# Side-chain preferences of a minibinder against a bacterial RNase H domain

## The target and its site

The target was an RNase H type-1 domain-containing protein from Bacillaceae. Its site comprised a short stretch of helix, the adjoining loops and the end of a strand, addressed here by a helical minibinder of 66 residues.

Target sequence: MKIRLEILYKPKQGTNQYELSTDFLPIQEALLLSEDIEKTGRATKINYIDETDTTWLKKHLQKYIKSLKEEPHNILVYFDGGYNEEKRMAGVGVAVYFEQNNKYYRLRKNQSLDQLTSNNEAEFAALWLAINELEGLGVHHLPITIKGDSLVVINQAKGEWPCYEEEHTRWLDRIDEKISALGLTVSYESINRAENKEADSLASQALSETNIDATSEVKKY

Starting binder sequence: DEADEKLKAALLKELEALMEKYKDVSPKVKHVVEFVEKEGLKDASQVLEAIDFLRNLVAYERAKAQ

A model of the two together, with the target as the first chain:
């Protein structure tokens, strides 16, 4: 959400007031600017107006931005799935990067599965695990970015490539239903394997029976 | 690596031949061909995935039309 300011400004000299306005700014920039202008002692009124032309009280806008910071946001997901044909086992791995309370976090989770039949099915299962982890974090009604190195799975999830295999369609329908239920807007990105090493390692560790389920504070990424 | 680039180049020649041969089989195949031409592919692994997917999609579309 972006905010524009409308300011009634009274210079130190003279008796006139002037109306000033800004472009639409990110909420935090708008609040910082309004506070800077208020410090002059020359602003007799400041209105905060969103892109739908709704006027906000400053205190309500501050409460809104505080609540946004307290919930997980700026969500970035990496996923990978691998299938071991000899063991007839899939390994799936997920890394979720997010911000909360002005801190940066990484959730890492993997899982092994014994009822899948292919590498592409393992990739869908990894994506499903990722969406369930977002639900568990309390992520909802946000734009999110999901990255994976399976060209086929990413482009099918984007709706750009047809999904004609019944098993894969059932996975996609389940995934899409959960995304819709959480109110998420997903931006899917196909990346190369070198950029997906963490998720790949998590998937491989699941196949080696090393279970990971941890959230930790990380440095800004 | 030079070997990986040679592999990608060989696979790209195969993919381009498949796309040219099959681009008019169905609207779905044409869309995938146009997507690949527009967006490009990052490495040899993606090229191999696209070859496999395109072959399977063409086979599916032809079977459905019968």
């Amino acid at each position: 959400m972006k905010i524009r300011l409308e300011i009634l400004y009274k210079p130190k000299q003279g008796t006139n007031q002037y109306e000033l306005s800004t472009d639409f700014l990110p909420i935090q920039e708008a609040l910082l600017l309004s506070e800077d202008i208020e410090k002059t002692g020359r602003a007799t009124k400041i209105n905060y107006i969103d892109e739908t032309d709704t006027t906000w009280l400053k205190k309500h806008l501050q409460k809104y931005i505080k609540s946004l910071k307290e919930e997980p946001h700026n969500i970035l997901v990496y996923f990978d799935g691998g299938y071991n044909e000899e063991k007839r086992m899939a390994g799936v791995g997920v890394a979720v990067y997010f911000e909360q309370n002005n801190k940066y976090y990484r959730l890492r989770k993997n899982q092994s599965l014994d009822q899948l039949t292919s590498n592409n099915e393992a990739e869908f299962a990894a994506l499903w695990l990722a969406i369930n982890e977002l639900e568990g974090l309390g992520v909802h009604h946000l734009p999110i970015t999901i990255k994976g190195d399976s060209l086929v799975v990413i482009n099918q999830a984007k709706g750009e490539w047809p999904c004609y295999e019944e098993e894969h369609t059932r996975w996609l329908d389940r995934i899409d239903e959960k995304i819709s239920a959480l109110g998420l807007t997903v931006s899917y990105e196909s990346i190369n394997r070198a950029e997906n090493k963490e998720a790949d390692s998590l998937a491989s560790q699941a196949l080696s029976e090393t279970n990971i389920d941890a959230t930790s504070e990380v440095k800004k990424y | 690596d030079e070997a990986d680039e040679k592999l990608k180049a060989a696979l790209l020649k195969e993919l381009e031949a498949l796309m040219e041969k099959y681009k008019d089989v169905s609207p779905k195949v044409k869309h995938v061909v146009e997507f690949v031409e527009k967006e490009g592919l990052k490495d040899a692994s993606q090229v191999l995935e696209a070859i496999d997917f395109l072959r399977n999609l063409v086979a599916y579309e032809r079977a459905k039309a019968q």

In the starting complex, binder helices 2 and 3 converged on the target's Trp161 and Pro162, with target Leu151 and Ser190 to one side and Tyr164 to the other. All structures and binding effects were computed rather than measured. Each variant was compared with its parent, the best design up to that point.

## The surface over target Leu151 and Trp161

Valine in place of the binder's Glu49, in helix 3, left predicted affinity about the same and was not retained. Glutamate had lain against target Ser150 and Leu151 and hydrogen-bonded to the Leu151 backbone, whereas valine kept only the Leu151 packing. New contacts elsewhere, such as binder Asn56 with target Tyr164, may have offset the loss.

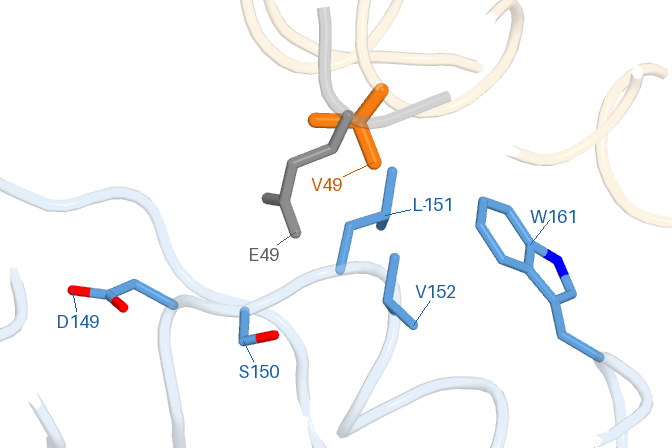
Valine (orange) in place of binder Glu49 (gray), with target residues including Ser150, Leu151 and Val152 in blue. The close-ups each come from a single predicted structure, whose polar contacts are dashed; the discussion ignores those that don't recur across predictions.

Tryptophan in place of Lys42, in a binder loop, together with valine in place of Phe53, in helix 3, was predicted to impair binding severely. Lysine had bonded to the backbone of target Ser190, and phenylalanine had touched target Val152, Trp161, Pro162 and Tyr164. The variant could not be placed reliably on the target. Losing so well-connected a ring was a plausible cause, although the mutations were not separated.

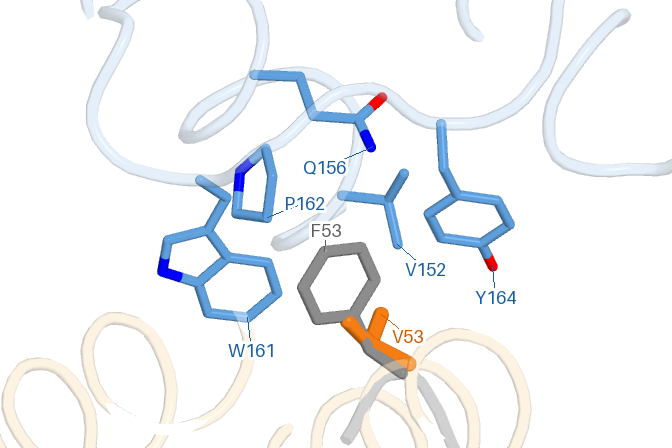
Valine in place of binder Phe53, with target Val152, Trp161, Pro162 and Tyr164.

With tyrosine in place of Val36, in binder helix 2, predicted affinity was far lower. Valine had rested against target Trp161, and the mutant gave no dependable model of the complex. The space beside the indole probably could not accommodate a much larger, hydroxyl-bearing side chain.

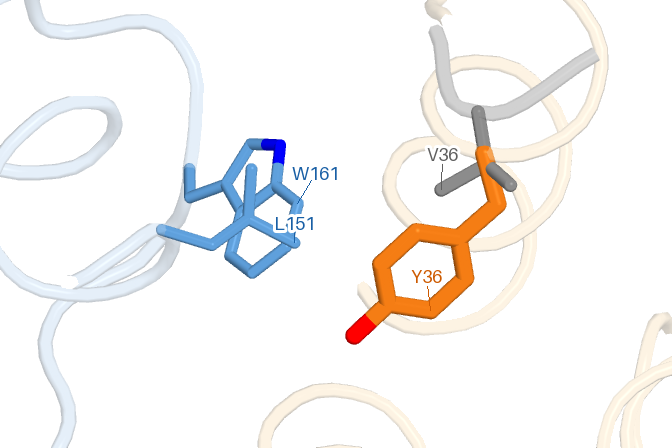
Tyrosine in place of binder Val36, with target Leu151 and Trp161.

A binder carrying isoleucine in place of Glu49 and tyrosine in place of Phe53 had much lower predicted affinity. Isoleucine touched target Leu151 but lost the backbone hydrogen bond. Tyrosine stayed against target Val152, Trp161 and Tyr164, exchanging packing on Pro162 for a bond to its backbone, while binder Gln46 lost its bond to target Ser190. A hydroxyl may have suited this largely nonpolar patch poorly, but either mutation could have contributed.

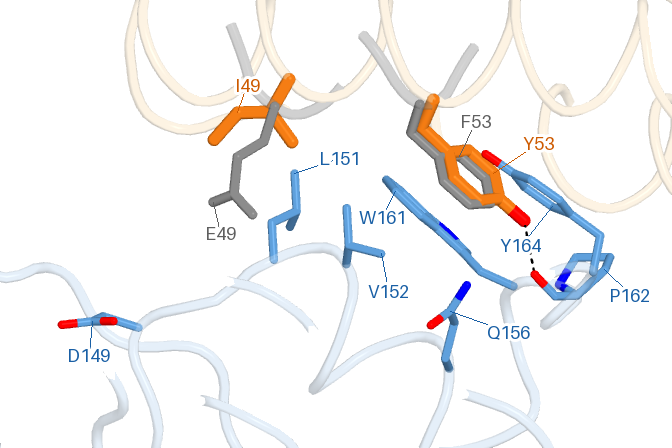
Isoleucine in place of binder Glu49 and tyrosine in place of Phe53, with target Leu151, Val152, Trp161, Pro162 and Tyr164.

Histidine in place of Phe35, in binder helix 2, was predicted to improve binding, and this variant became the parent. Both rings lay against target Glu160 and Trp161, but histidine gave up contact with target Asn155 and added a hydrogen bond to Trp161. A smaller ring able both to pack and to hydrogen-bond seemed a better match for this partly polar surface.

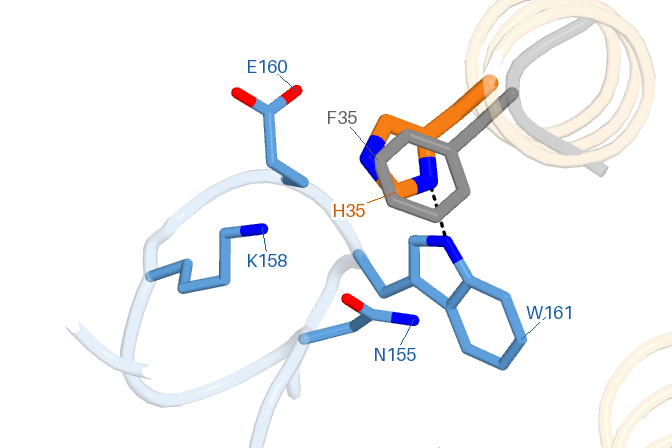
Histidine in place of binder Phe35, with target Asn155, Lys158, Glu160 and Trp161.

## The edge at target Pro162 and Tyr164

Methionine in place of Lys28, in binder helix 2, made little difference to predicted affinity and was not kept. Methionine touched target Pro162 as lysine had, suggesting that this contact did not depend on a positive charge.

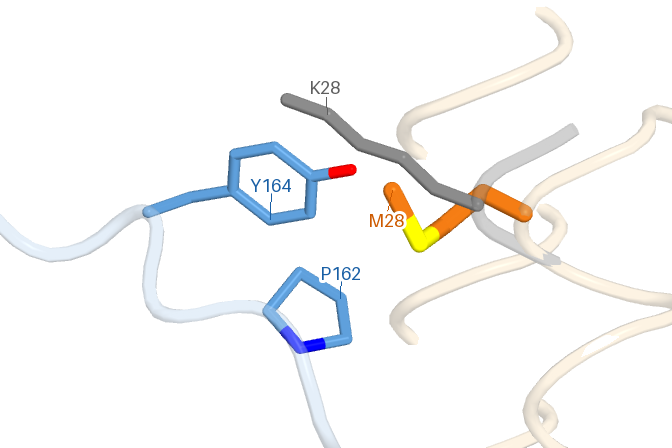
Methionine in place of binder Lys28, with target Pro162 and Tyr164.

With lysine in place of Glu16, in binder helix 1, and histidine in place of Tyr60, in helix 3, predicted affinity was higher, and both mutations were carried forward. Position 16 had no persistent target contact before or after, and histidine met target Tyr164 as tyrosine had. The contacts therefore neither explained the gain nor assigned it to one mutation.

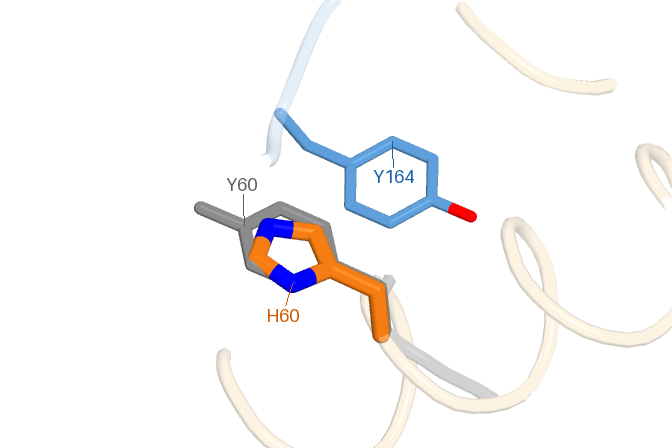
Histidine in place of binder Tyr60, with target Tyr164.

Leucine in place of the binder's Lys42, combined with tyrosine in place of Leu57 in helix 3, was predicted to impair binding. Position 42 traded its bond to the target Ser190 backbone for packing on target Leu151. Tyr57 kept contact with target Pro162 and Tyr164 and bonded to the latter through its own backbone. Other hydrogen bonds appeared, but binder Val32, His35 and Leu41 lost packing on target Pro162, Trp161 and Leu151, respectively, which may have outweighed them.

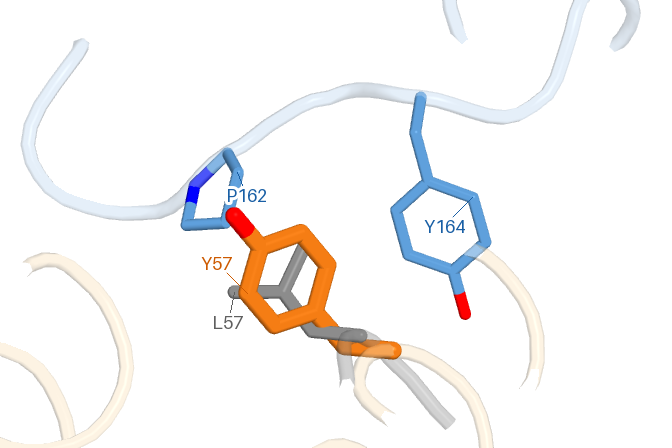
Tyrosine in place of binder Leu57, with target Pro162 and Tyr164.

## The contact face of binder helix 3

Tryptophan in place of the binder's Phe53 gave far lower predicted affinity. The indole still reached target Val152, Trp161 and Pro162 but not Tyr164, and binder Lys28, Val32 and Leu57 all lost contact with Pro162. The larger ring apparently displaced its neighbours from the proline, indicating that aromatic character alone was insufficient here.

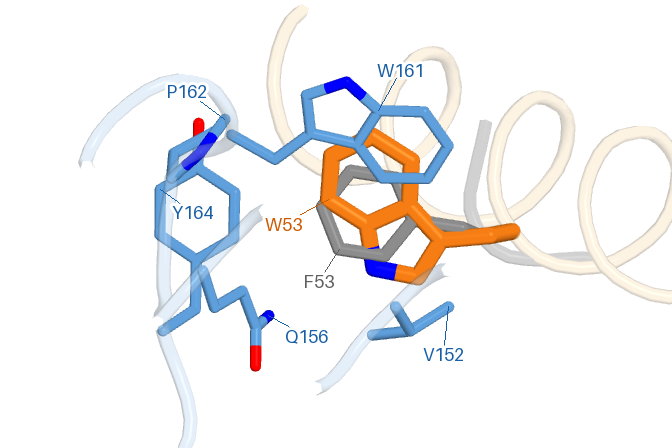
Tryptophan in place of binder Phe53, with target Val152, Trp161, Pro162 and Tyr164.

One turn earlier in the helix, glutamine in place of Ala50 was predicted to impair binding greatly. Alanine had only grazed target Leu151 and Trp161. Glutamine pressed against Trp161, while binder Lys28 and Val32 left target Pro162 and binder His31 lost a hydrogen bond to target Glu160. The small alanine probably allowed the surrounding residues to approach closely.

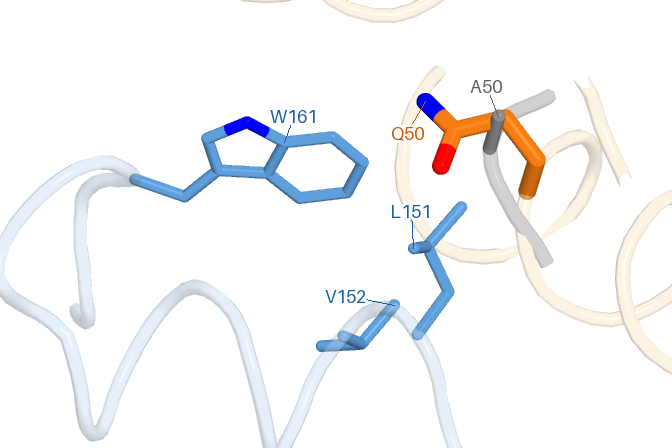
Glutamine in place of binder Ala50, with target Leu151, Val152 and Trp161.

With isoleucine in place of the binder's Leu57, predicted affinity was essentially unchanged, so leucine stayed. Leucine had spanned target Pro162 and Tyr164, whereas its isomer reached only Tyr164. A new hydrogen bond from binder Glu61 to that tyrosine may have compensated.

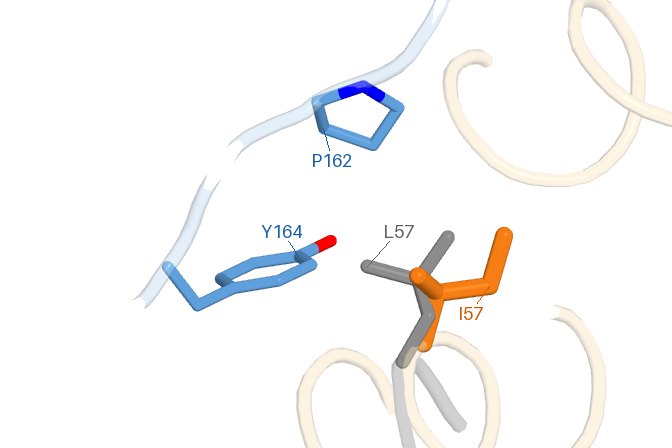
Isoleucine in place of binder Leu57, with target Pro162 and Tyr164.

Phenylalanine in place of the binder's Glu49 made predicted affinity much lower. The ring lay on target Leu151 and Val152 but could not reproduce glutamate's bond to the Leu151 backbone, and binder Leu41 lost contact with Leu151. Since valine had incurred both losses without a clear penalty in an earlier parent, the bulk of the ring was a likely factor.

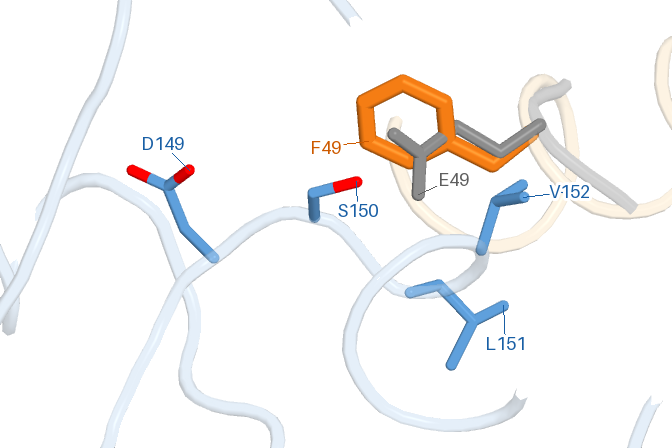
Phenylalanine in place of binder Glu49, with target Asp149, Ser150, Leu151 and Val152.

Leucine in place of the same Glu49 was predicted to impair binding, though less severely. It preserved packing on target Leu151 and lost the backbone bond, with no changes elsewhere. Taken together, the single mutations suggested that replacing this polar residue grew more costly as the nonpolar substitute grew larger.

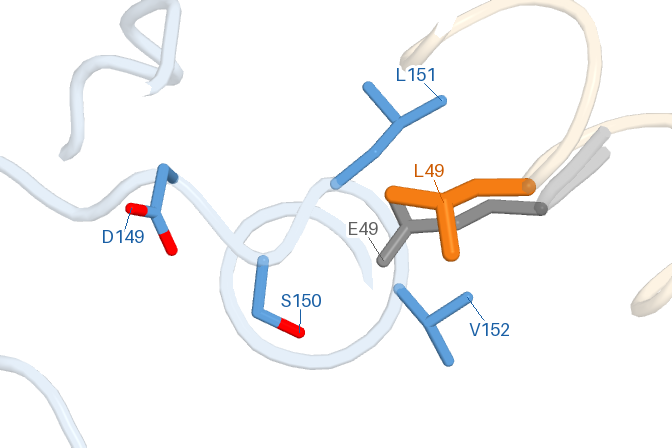
Leucine in place of binder Glu49, with target Asp149, Ser150, Leu151 and Val152.

## Binder helix 2 and the periphery

For the binder with serine in place of His35 and tyrosine in place of His60, predicted affinity was lower. Serine kept a hydrogen bond to target Trp161 but lost the ring's packing on Glu160 and Trp161, while position 60 still touched target Tyr164. A new salt bridge between binder Glu39 and target Lys158 did not make up the difference. The ring at position 35 may have mattered, although the return to Tyr60 could also have contributed.

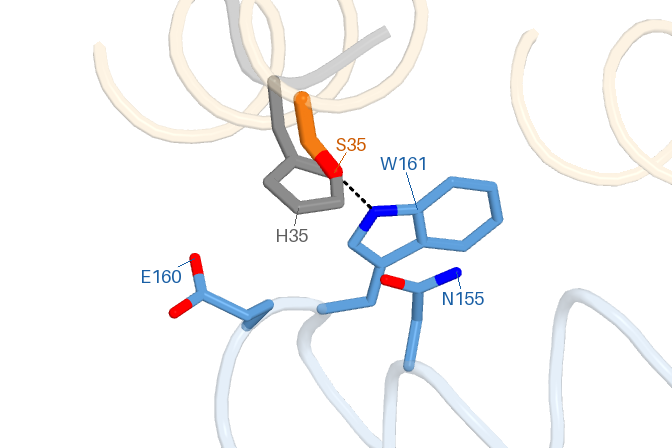
Serine in place of binder His35, with target Asn155, Glu160 and Trp161.

Alanine in place of the binder's Lys28 had no appreciable effect on predicted affinity, and the parent stood. The short side chain no longer reached target Pro162, and binder Glu49 gained a hydrogen bond to target Ser150. Along with the methionine variant, this implied that position 28 contributed little.

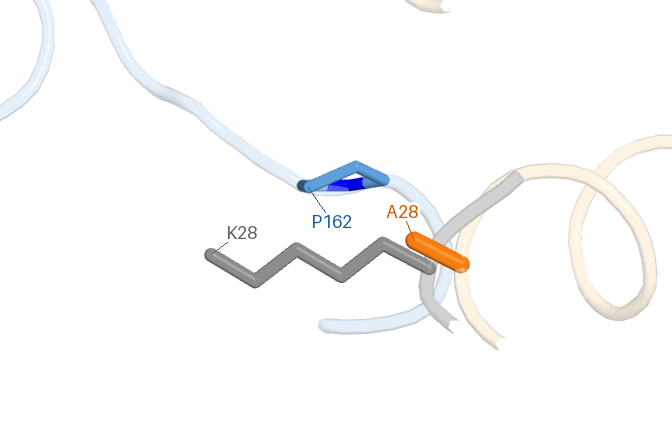
Alanine in place of binder Lys28, with target Pro162.

Arginine in place of Leu7 and proline in place of Lys13, both in binder helix 1, were together predicted to improve binding and passed into the parent. Neither position contacted the target consistently, before or after. In the binder loop, Lys42 gained packing on target Ile191 and Asn192, and Asp43 on Asn192, while binder Lys28 and Val32 left target Pro162. Proline tends to disrupt helices, so an indirect shift in the fold was conceivable, but the cause remained unresolved.

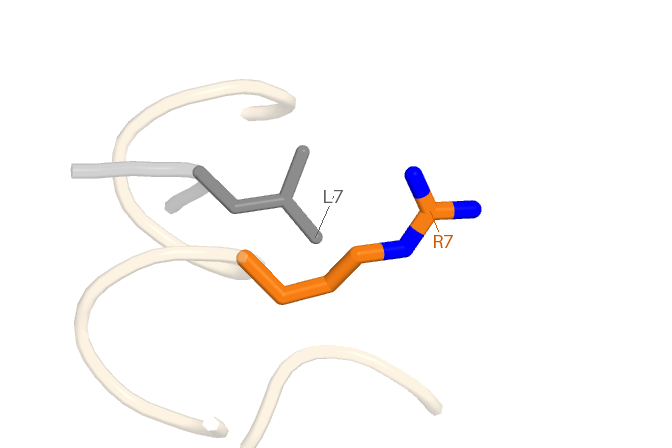
Arginine in place of binder Leu7, with no target residue near enough to be shown.

Glutamate in place of Ser45, early in binder helix 3, left predicted affinity similar and was not adopted. Serine had touched target Arg193, whereas glutamate made no lasting target contact despite its complementary charge. Binder Glu49 also lost its bond to target Ser150, suggesting that neither interaction was essential.

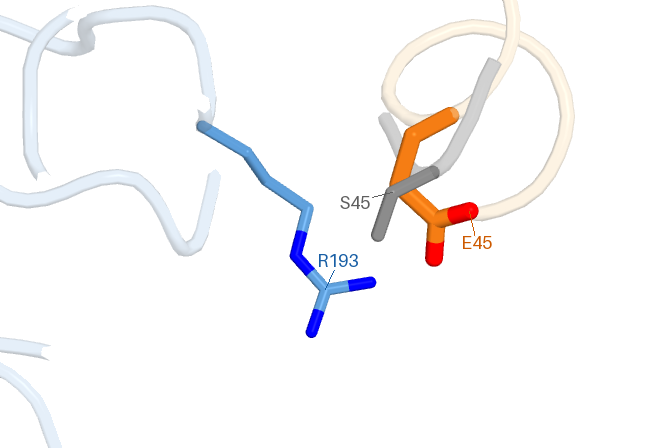
Glutamate in place of binder Ser45, with target Arg193.

## The interface as a whole

The best design carried arginine in place of Leu7, proline in place of Lys13, lysine in place of Glu16, histidine in place of Phe35 and histidine in place of Tyr60. Its predicted affinity was far higher than that of the starting binder, and its interface was modelled with confidence.

Final binder sequence: DEADEKRKAALLPELKALMEKYKDVSPKVKHVVEHVEKEGLKDASQVLEAIDFLRNLVAHERAKAQ

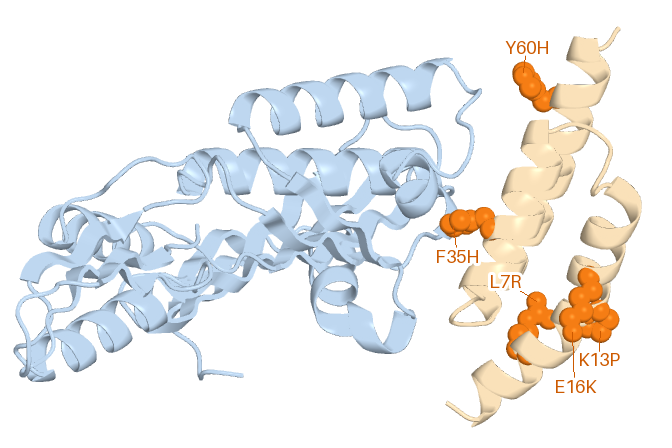
The whole final complex, with the target in pale blue, the binder in pale orange and side chains that differ from the start as orange spheres.

The predictions favored a close fit around the target's Trp161 and Pro162. On the binder, this meant phenylalanine at position 53, a small residue at 50 and a compact nonpolar one at 36. Position 35 favored histidine, which combined ring packing with a hydrogen bond to Trp161 and was the only mutation predicted to improve binding when tested alone.

On one flank, the preferred binder covered target Tyr164 with leucine at 57, where isoleucine was comparable, and histidine at 60, which was assessed only alongside other mutations. On the other, binder Glu49 bonded to target Ser150 and the Leu151 backbone, while binder Lys42, Asp43 and Gln46 engaged the target segment from Ser190 to Arg193. Binder positions 28 and 45 tolerated the substitutions tried, and the helix 1 mutations offered no direct rule for contacting the target.

Above all, the predictions favored avoiding added bulk at binder positions 36, 50 and 53, and large nonpolar residues at 49. They rewarded preserving the snug packing around target Trp161 more consistently than adding contacts at its edges.